A nanobody against a lipoamide acyltransferase

The target was the lipoamide acyltransferase component of the branched-chain alpha-keto acid dehydrogenase complex from Actinomycetes, or possibly just one domain of it. Its binding site lay across several strands and the loops beside them.

Target sequence: MTVSERVFLLPDLGEGLTEADILEWKVAVGDTVDVDQVIAEVETAKAAVEVPCPFAGTVLRLHGEVGQQIVVGEPLITVAPARRCARPARDAGRPPGSPALP

Starting nanobody (VHH): EVQLVESGGGLVQPGGSLTLSCAASGFGDPPPYFAWYRQAPGKKRELVAGINRNGRAKYMDSVKGRFTISRDNAKNSVYLQMNSLRAEDTAVYYCATLLPDPDSGPGEYEILWGQGTLVTVSS

In silico complex, binder last:
């Protein structure tokens, strides 16, 4: 059972732009992402912009479908962190050395 | 210490209405985002509706026109008005919000979940 989930909100797109449309998802639920990996391309009034993710982990949820609008400060992606800080004992259900999440 | 407490679930006939409430406690400033999710037996939890700090709402396609999300920033509460209920709306409904993560960079949040409230739509 996942203990924590991290949510990345659509960041400031610059120049007063507050909204964009999702053009393409570069990742899918279940994929592993690395820090600064591009996860989506969004279209603003001025240009298409690639959005990198600031943290690593496994994609749990993509917050929107291609063609839907998203606004700065709304959820974009939810990720389960890869090497999360140890929580004592409660996470002892998976042996060390497993190649999967935590 | 922050908490979410849902209420308003119950049994209702098809075509009926319910209002779900979620009270958030322990927040200093209004949360940036509230959402209602639902999970039917044997299915994945799905996002039903979300609302940002300014009141902008988004809905999944199957509930548009039937459900309305709203928030009261003075009470740190979020509501889901459900009209024209159908059998497929039967699920446990969860309130969710975002907590800032001070050990991470700006714009990074953790999800806080409520305990859930059961909605059953059956004749």
């Amino acid at each position: 059972m996942t203990v924590s989930e991290r949510v990345f909100l659509l960041p400031d797109l610059g120049e007063g732009l507050t909204e964009a449309d999702i053009l393409e998802w570069k990742v899918a639920v279940g994929d592993t992402v690395d820090v600064d990996q591009v996860i989506a391309e969004v279209e603003t009034a001025k240009a298409a912009v690639e959005v990198p993710c600031p943290f690593a982990g496994t994609v749990l949820r993509l917050h929107g479908e291609v063609g839907q609008q998203i606004v700065v400060g709304e959820p974009l992606i939810t990720v389960a962190p890869a090497r999360r800080c140890a929580r004592p004992a409660r996470d002892a259900g998976r042996p060390p050395g497993s190649p999967a999440l935590p | 210490e922050v908490q979410l407490v849902e209420s308003g679930g119950g049994l209702v006939q098809p075509g009926g209405s319910l209002t779900l409430s979620c009270a958030a406690s322990g927040f200093g400033d209004p949360p940036p985002y509230f959402a209602w999710y639902r999970q039917a037996p044997g299915k994945k939890r799905e996002l039903v509706a979300g609302i940002n700090r300014n009141g902008r709402a988004k809905y999944m396609d199957s509930v548009k026109g039937r459900f309305t999300i709203s928030r009261d920033n003075a009470k740190n509460s979020v509501y889901l008005q459900m009209n024209s209920l159908r059998a497929e709306d039967t699920a446990v409904y969860y309130c969710a919000t975002l907590l800032p993560d001070p050990d991470s960079g700006p714009g990074e949040y953790e999800i806080l979940w409520g305990q859930g409230t059961l909605v059953t739509v059956s004749s």

The site included the target strand from E5 to L10, the P11 and D12 that follow it, a loop carrying P54 and F55, and parts of the stretch from R61 to P75. Every structure and binding effect described here was predicted by computation, and none was measured. Residues are numbered sequentially along each chain, without an antibody scheme.

Trial 1 made K58→D in the binder's CDR2, where the lysine formed a salt bridge with target E74 and a hydrogen bond to the Q69 backbone. The variant ranked lower than the start. It could not be placed reliably on the target, but an aspartate facing E74 would probably have turned attraction into repulsion.

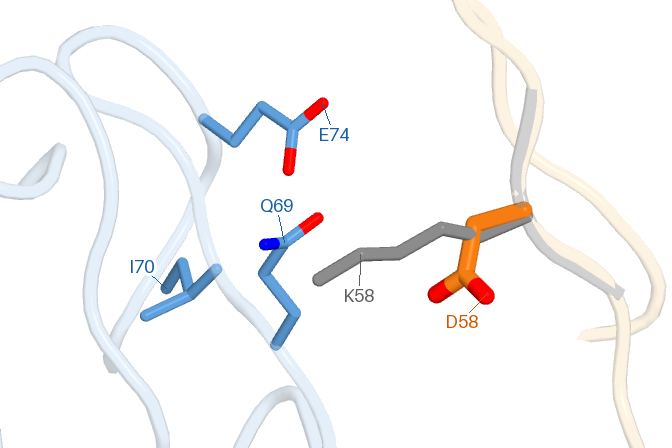
K58→D laid onto the earlier pose, with the old side chain gray, the new one orange, and target Q69, I70 and E74 blue. Here and below, any dashes link polar atoms that lie close in one sampled model; the description keeps to bonds found in a majority of the models.

In trial 2, Y33→M replaced a CDR1 tyrosine that rested against target P75. This was predicted to bind worse than the start. Its binding geometry was uncertain, though a flexible methionine may be a poor substitute for a flat ring against proline.

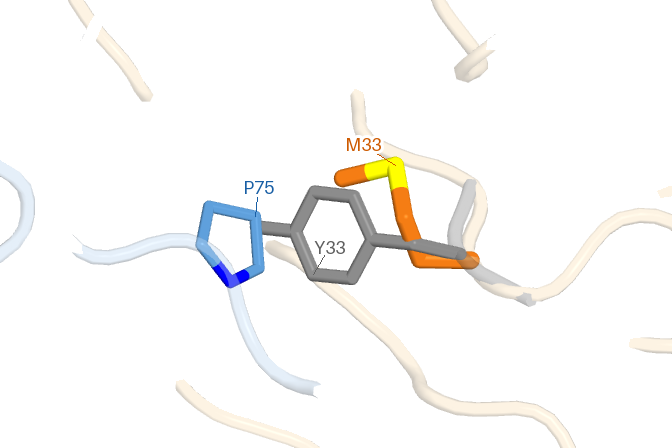
Y33→M laid onto the earlier pose, beside target P75.

The binder's R56, in CDR2, formed a salt bridge with target E74, hydrogen-bonded to Q69 and lay against V71. Trial 3, R56→Q, scored below the start. No dependable complex emerged, plausibly because glutamine can offer hydrogen bonds but no charge to pair with E74.

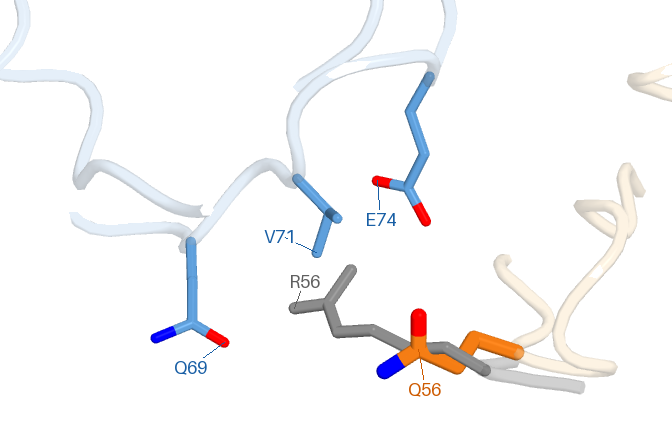
R56→Q with target Q69, V71 and E74.

Trial 4, I111→V, shortened a CDR3 side chain that touched target V7. The ranking hardly moved, and the starting design was kept. The valine lay against target E5 and shared a backbone hydrogen bond with it, which may have offset the lost V7 contact.

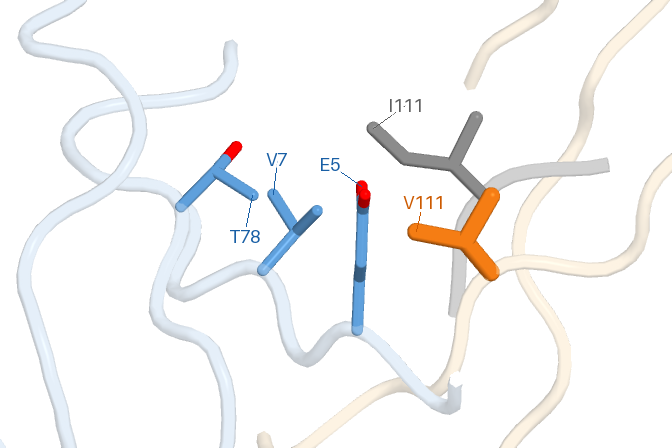
I111→V with target E5, V7 and T78.

Trial 5 made R56→Y, again replacing the arginine that met target Q69, V71 and E74. The mutation was computed to be unfavorable. The binder's placement was unreliable, so one can only infer that a bulky ring did not make up for the missing charge.

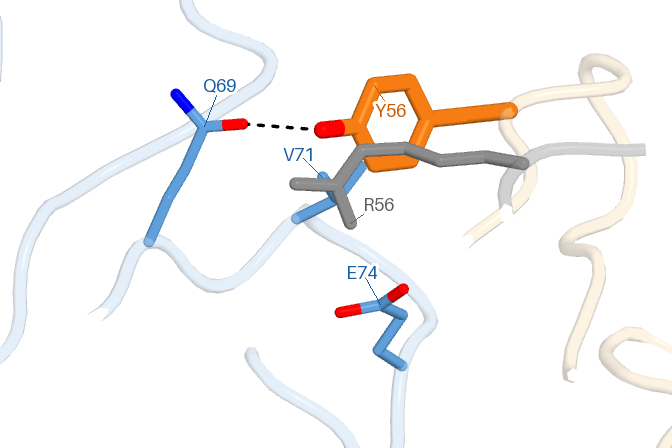
R56→Y with target Q69, V71 and E74.

Trial 6 introduced G107→Y in CDR3, where the glycine made only a backbone hydrogen bond with target L9. The variant ranked far higher than the start and became the best design so far. The tyrosine kept that bond and settled against target F8, L9, P11, D12 and V72. Elsewhere, binder W113 picked up target E5, while binder I111 lost V7. The ring probably helped by covering a largely nonpolar surface that glycine had left bare.

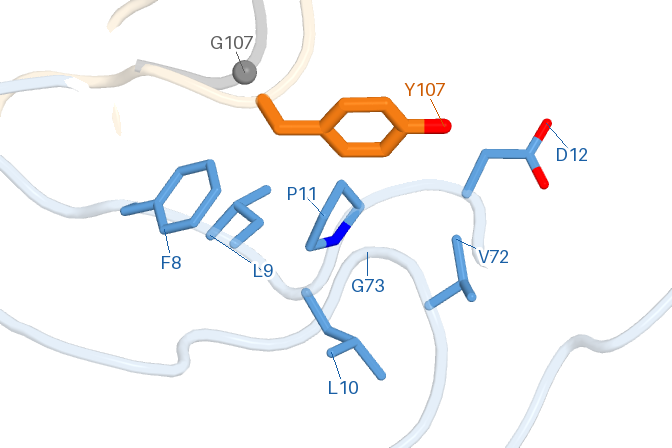
G107→Y with target F8, L9, P11, D12 and V72.

On this new background, trial 7 made R56→H, at an arginine still engaged with target Q69, V71 and E74. It scored far below the best design so far. The histidine only grazed V71 and E74, and among other changes, framework Y37 lost contact with target R61. Taken with the glutamine and tyrosine results, this suggested that the position needed arginine's combination of reach and positive charge.

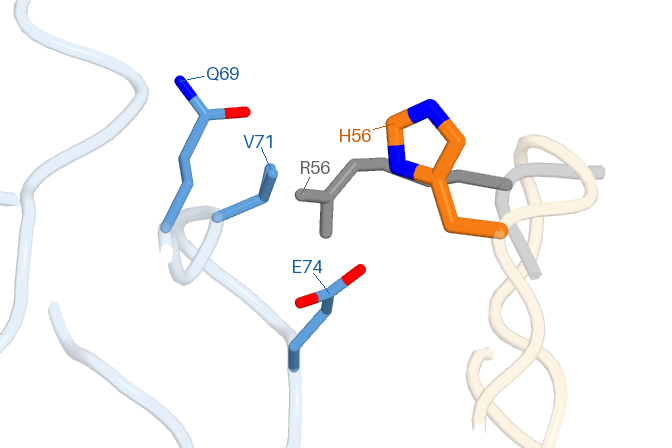
R56→H with target Q69, V71 and E74.

Trial 8, E108→Y, changed a CDR3 glutamate that formed a salt bridge with target R6 and touched P54 and F55. Predicted binding was much worse. The tyrosine hydrogen-bonded to R6 and lay against R6 and F55, but the salt bridge and P54 contact were gone, and the neighboring binder Y107 lost target V72. Both the lost charge and a disturbed loop may have contributed.

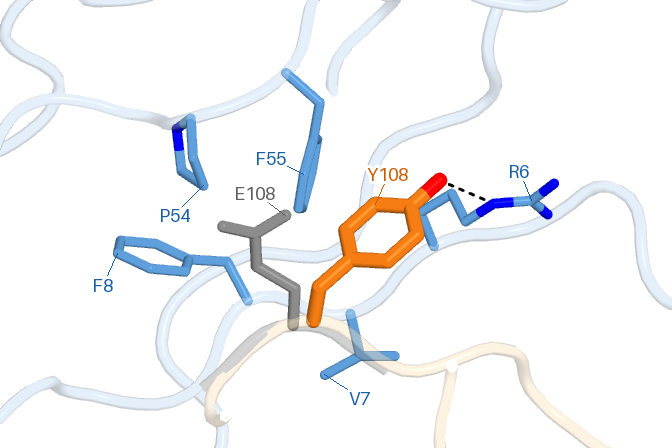
E108→Y with target R6, P54 and F55.

Trial 9 made Y33→L at the binder tyrosine lying on target P75. This ranked far lower than the best design so far. Leucine still touched P75, so the mere presence of a contact did not explain the difference. Since methionine had also fared poorly, the likeliest reading was that the proline favored an aromatic face.

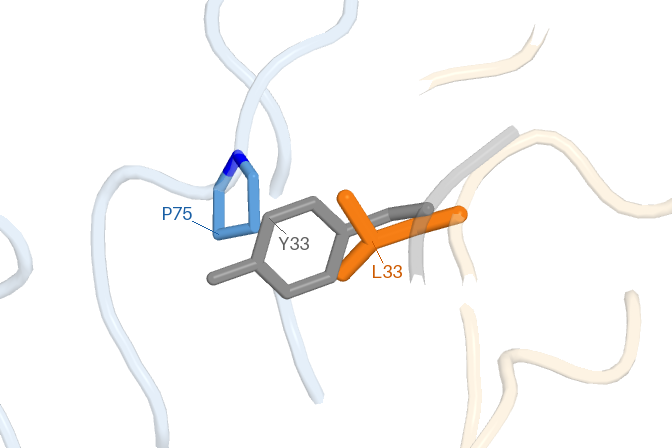
Y33→L beside target P75.

In trial 10, N52→R replaced a CDR2 asparagine that sat against target E74 and hydrogen-bonded to it. The mutation was computed to be strongly unfavorable. The arginine bonded to the backbone of target V72 instead, and binder R56 lost its hydrogen bond to Q69 and its close fit against V71 and E74. Despite its complementary charge, the longer side chain appeared to crowd its neighbor out of place.

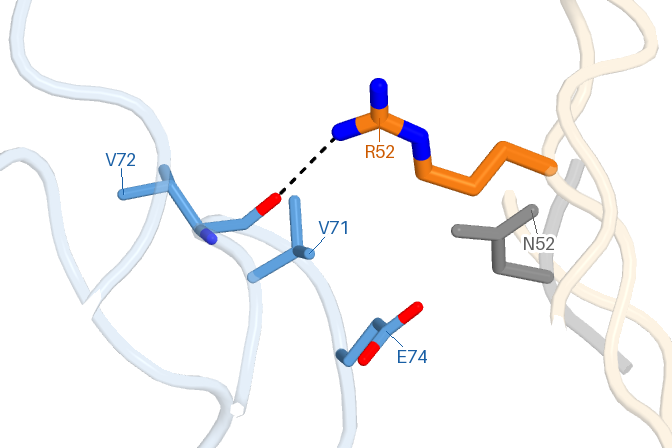
N52→R with target V71, V72 and E74.

Trial 11 made I111→L, at an isoleucine that now touched target E5 and shared a backbone hydrogen bond with it. The variant scored about level with the best design so far and was not carried forward. Leucine kept those contacts and added V7, while binder W113 lost E5. As with valine, the exact aliphatic shape seemed to matter little.

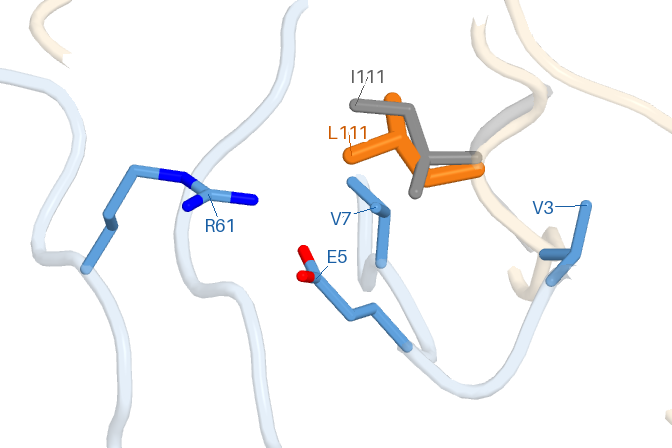
I111→L with target V3, E5, V7 and R61, the old binder laid onto the new pose.

Trial 12, D101→I, replaced a CDR3 aspartate that formed a salt bridge with target R6. This variant was predicted to bind better and became the best design so far, carrying both Y107 and I101. The pose shifted, binder W113 left target E5, and the isoleucine lay against R6 and F55. Nonpolar contact with the arginine's stem and the phenylalanine ring may have been worth more than an ion pair competing with water.

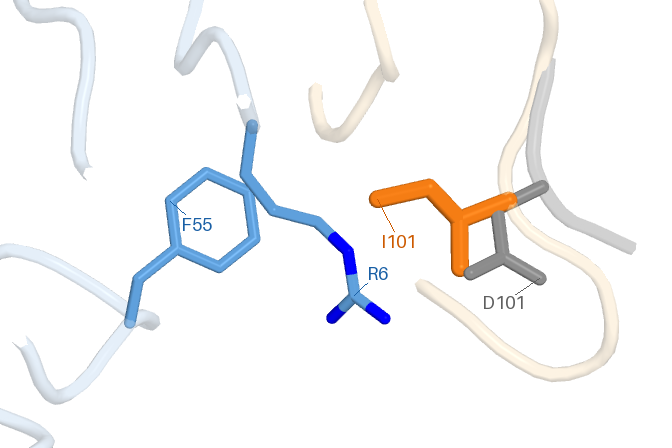
D101→I with target R6 and F55.

Trial 13 made E110→G in CDR3, where the glutamate had only glancing contact with target E5, R6 and V7. It ranked lower than the best design so far. The glycine just brushed target V3 and E5, the pose moved, and binder I101 lost F55. Glycine may have loosened the loop that held the neighboring side chains in place.

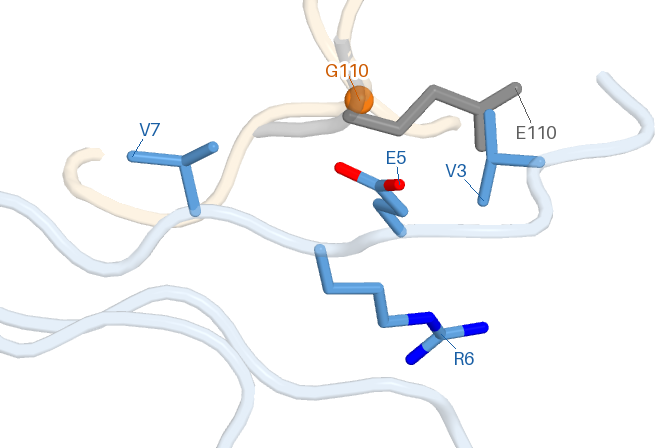
E110→G with target V3, E5, R6 and V7.

The binder's L98, in CDR3, rested on target V7 and L9, and trial 14 made L98→W. The mutation was expected to hurt binding badly. Tryptophan kept those contacts and reached P75, and framework L47 gained target R61. However, binder P32 lost target L9, and binder R56 lost its hydrogen bond to Q69. The large ring probably gained its extra contact at the expense of the surrounding fit.

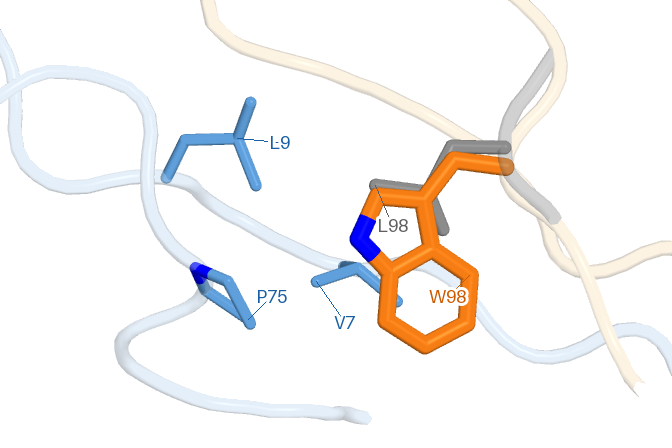
L98→W with target V7, L9 and P75.

Trial 15, I101→W, enlarged the binder residue lying against target R6 and F55. Predicted binding was essentially unchanged, and isoleucine stayed. Tryptophan touched the same residues, which suggested that a hydrophobic side chain suited the spot and that extra size added nothing.

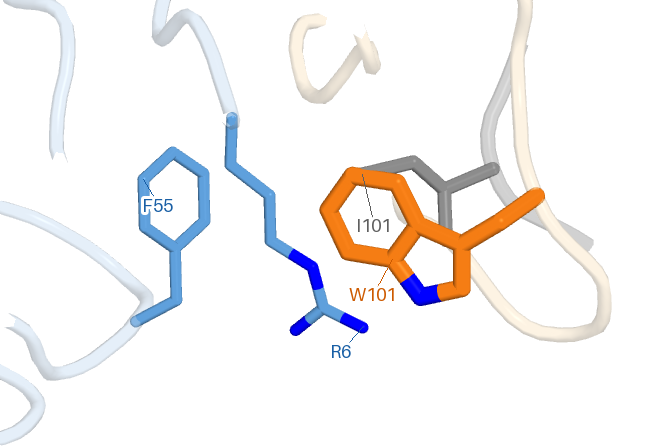
I101→W with target R6 and F55.

Trial 16 made Y107→R. The tyrosine had covered target F8, L9, P11, D12 and V72, with hydrogen bonds to the backbones of L9 and D12. The variant scored below the best design so far. In a shifted pose, arginine kept F8, L9, P11 and the L9 backbone bond but lost D12 and V72. Its narrow chain apparently covered the patch less well than the ring.

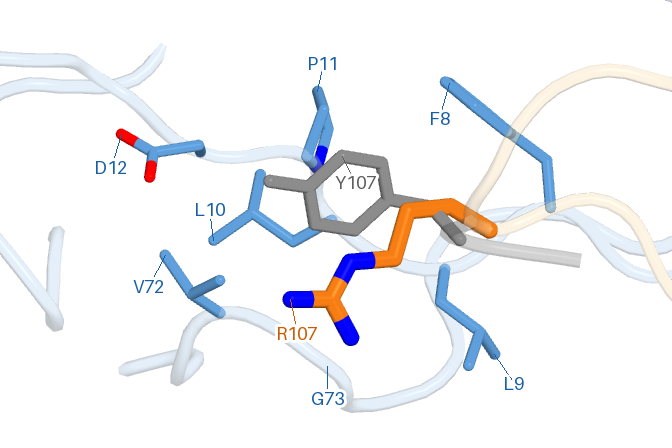
Y107→R with target F8, L9, P11, D12 and V72.

The best design overall was the one from trial 12, which combined G107→Y and D101→I. It ranked far higher than the start, and its interface was predicted with confidence.

Final nanobody: EVQLVESGGGLVQPGGSLTLSCAASGFGDPPPYFAWYRQAPGKKRELVAGINRNGRAKYMDSVKGRFTISRDNAKNSVYLQMNSLRAEDTAVYYCATLLPIPDSGPYEYEILWGQGTLVTVSS

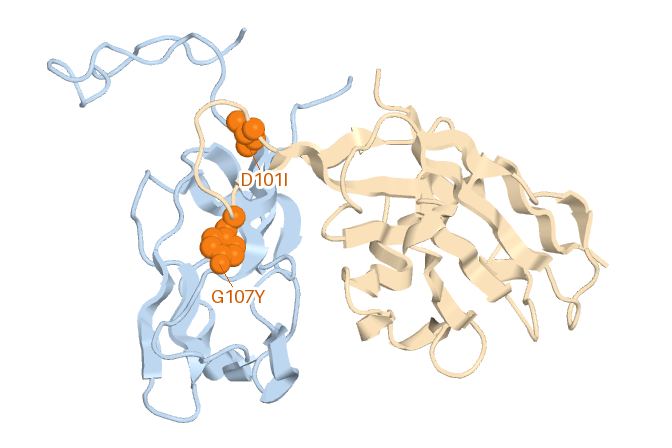
The final complex, with the target pale blue, the binder pale orange, and the changed side chains, I101 and Y107, as orange spheres.

The predictions favored a binder whose CDR3 paired with the target's strand, through backbone hydrogen bonds from binder positions 107, 109 and 111 to target L9, V7 and E5. On that scaffold they favored tyrosine at 107 over the patch around target F8, P11 and V72, and a hydrophobic residue at 101 against target R6 and F55. Leucine was preferred to tryptophan at binder position 98, and glutamate to tyrosine at 108, while 111 accepted isoleucine, valine or leucine. Across the site, they favored binder N52, R56 and K58 gathered around target E74, and the aromatic Y33 against target P75.

The changes to avoid, by these predictions, were removing or reversing the positive charges in that CDR2 cluster, crowding it with a long side chain at 52, trading the rings at 33 or 107 for nonaromatic side chains, and putting glycine at 110.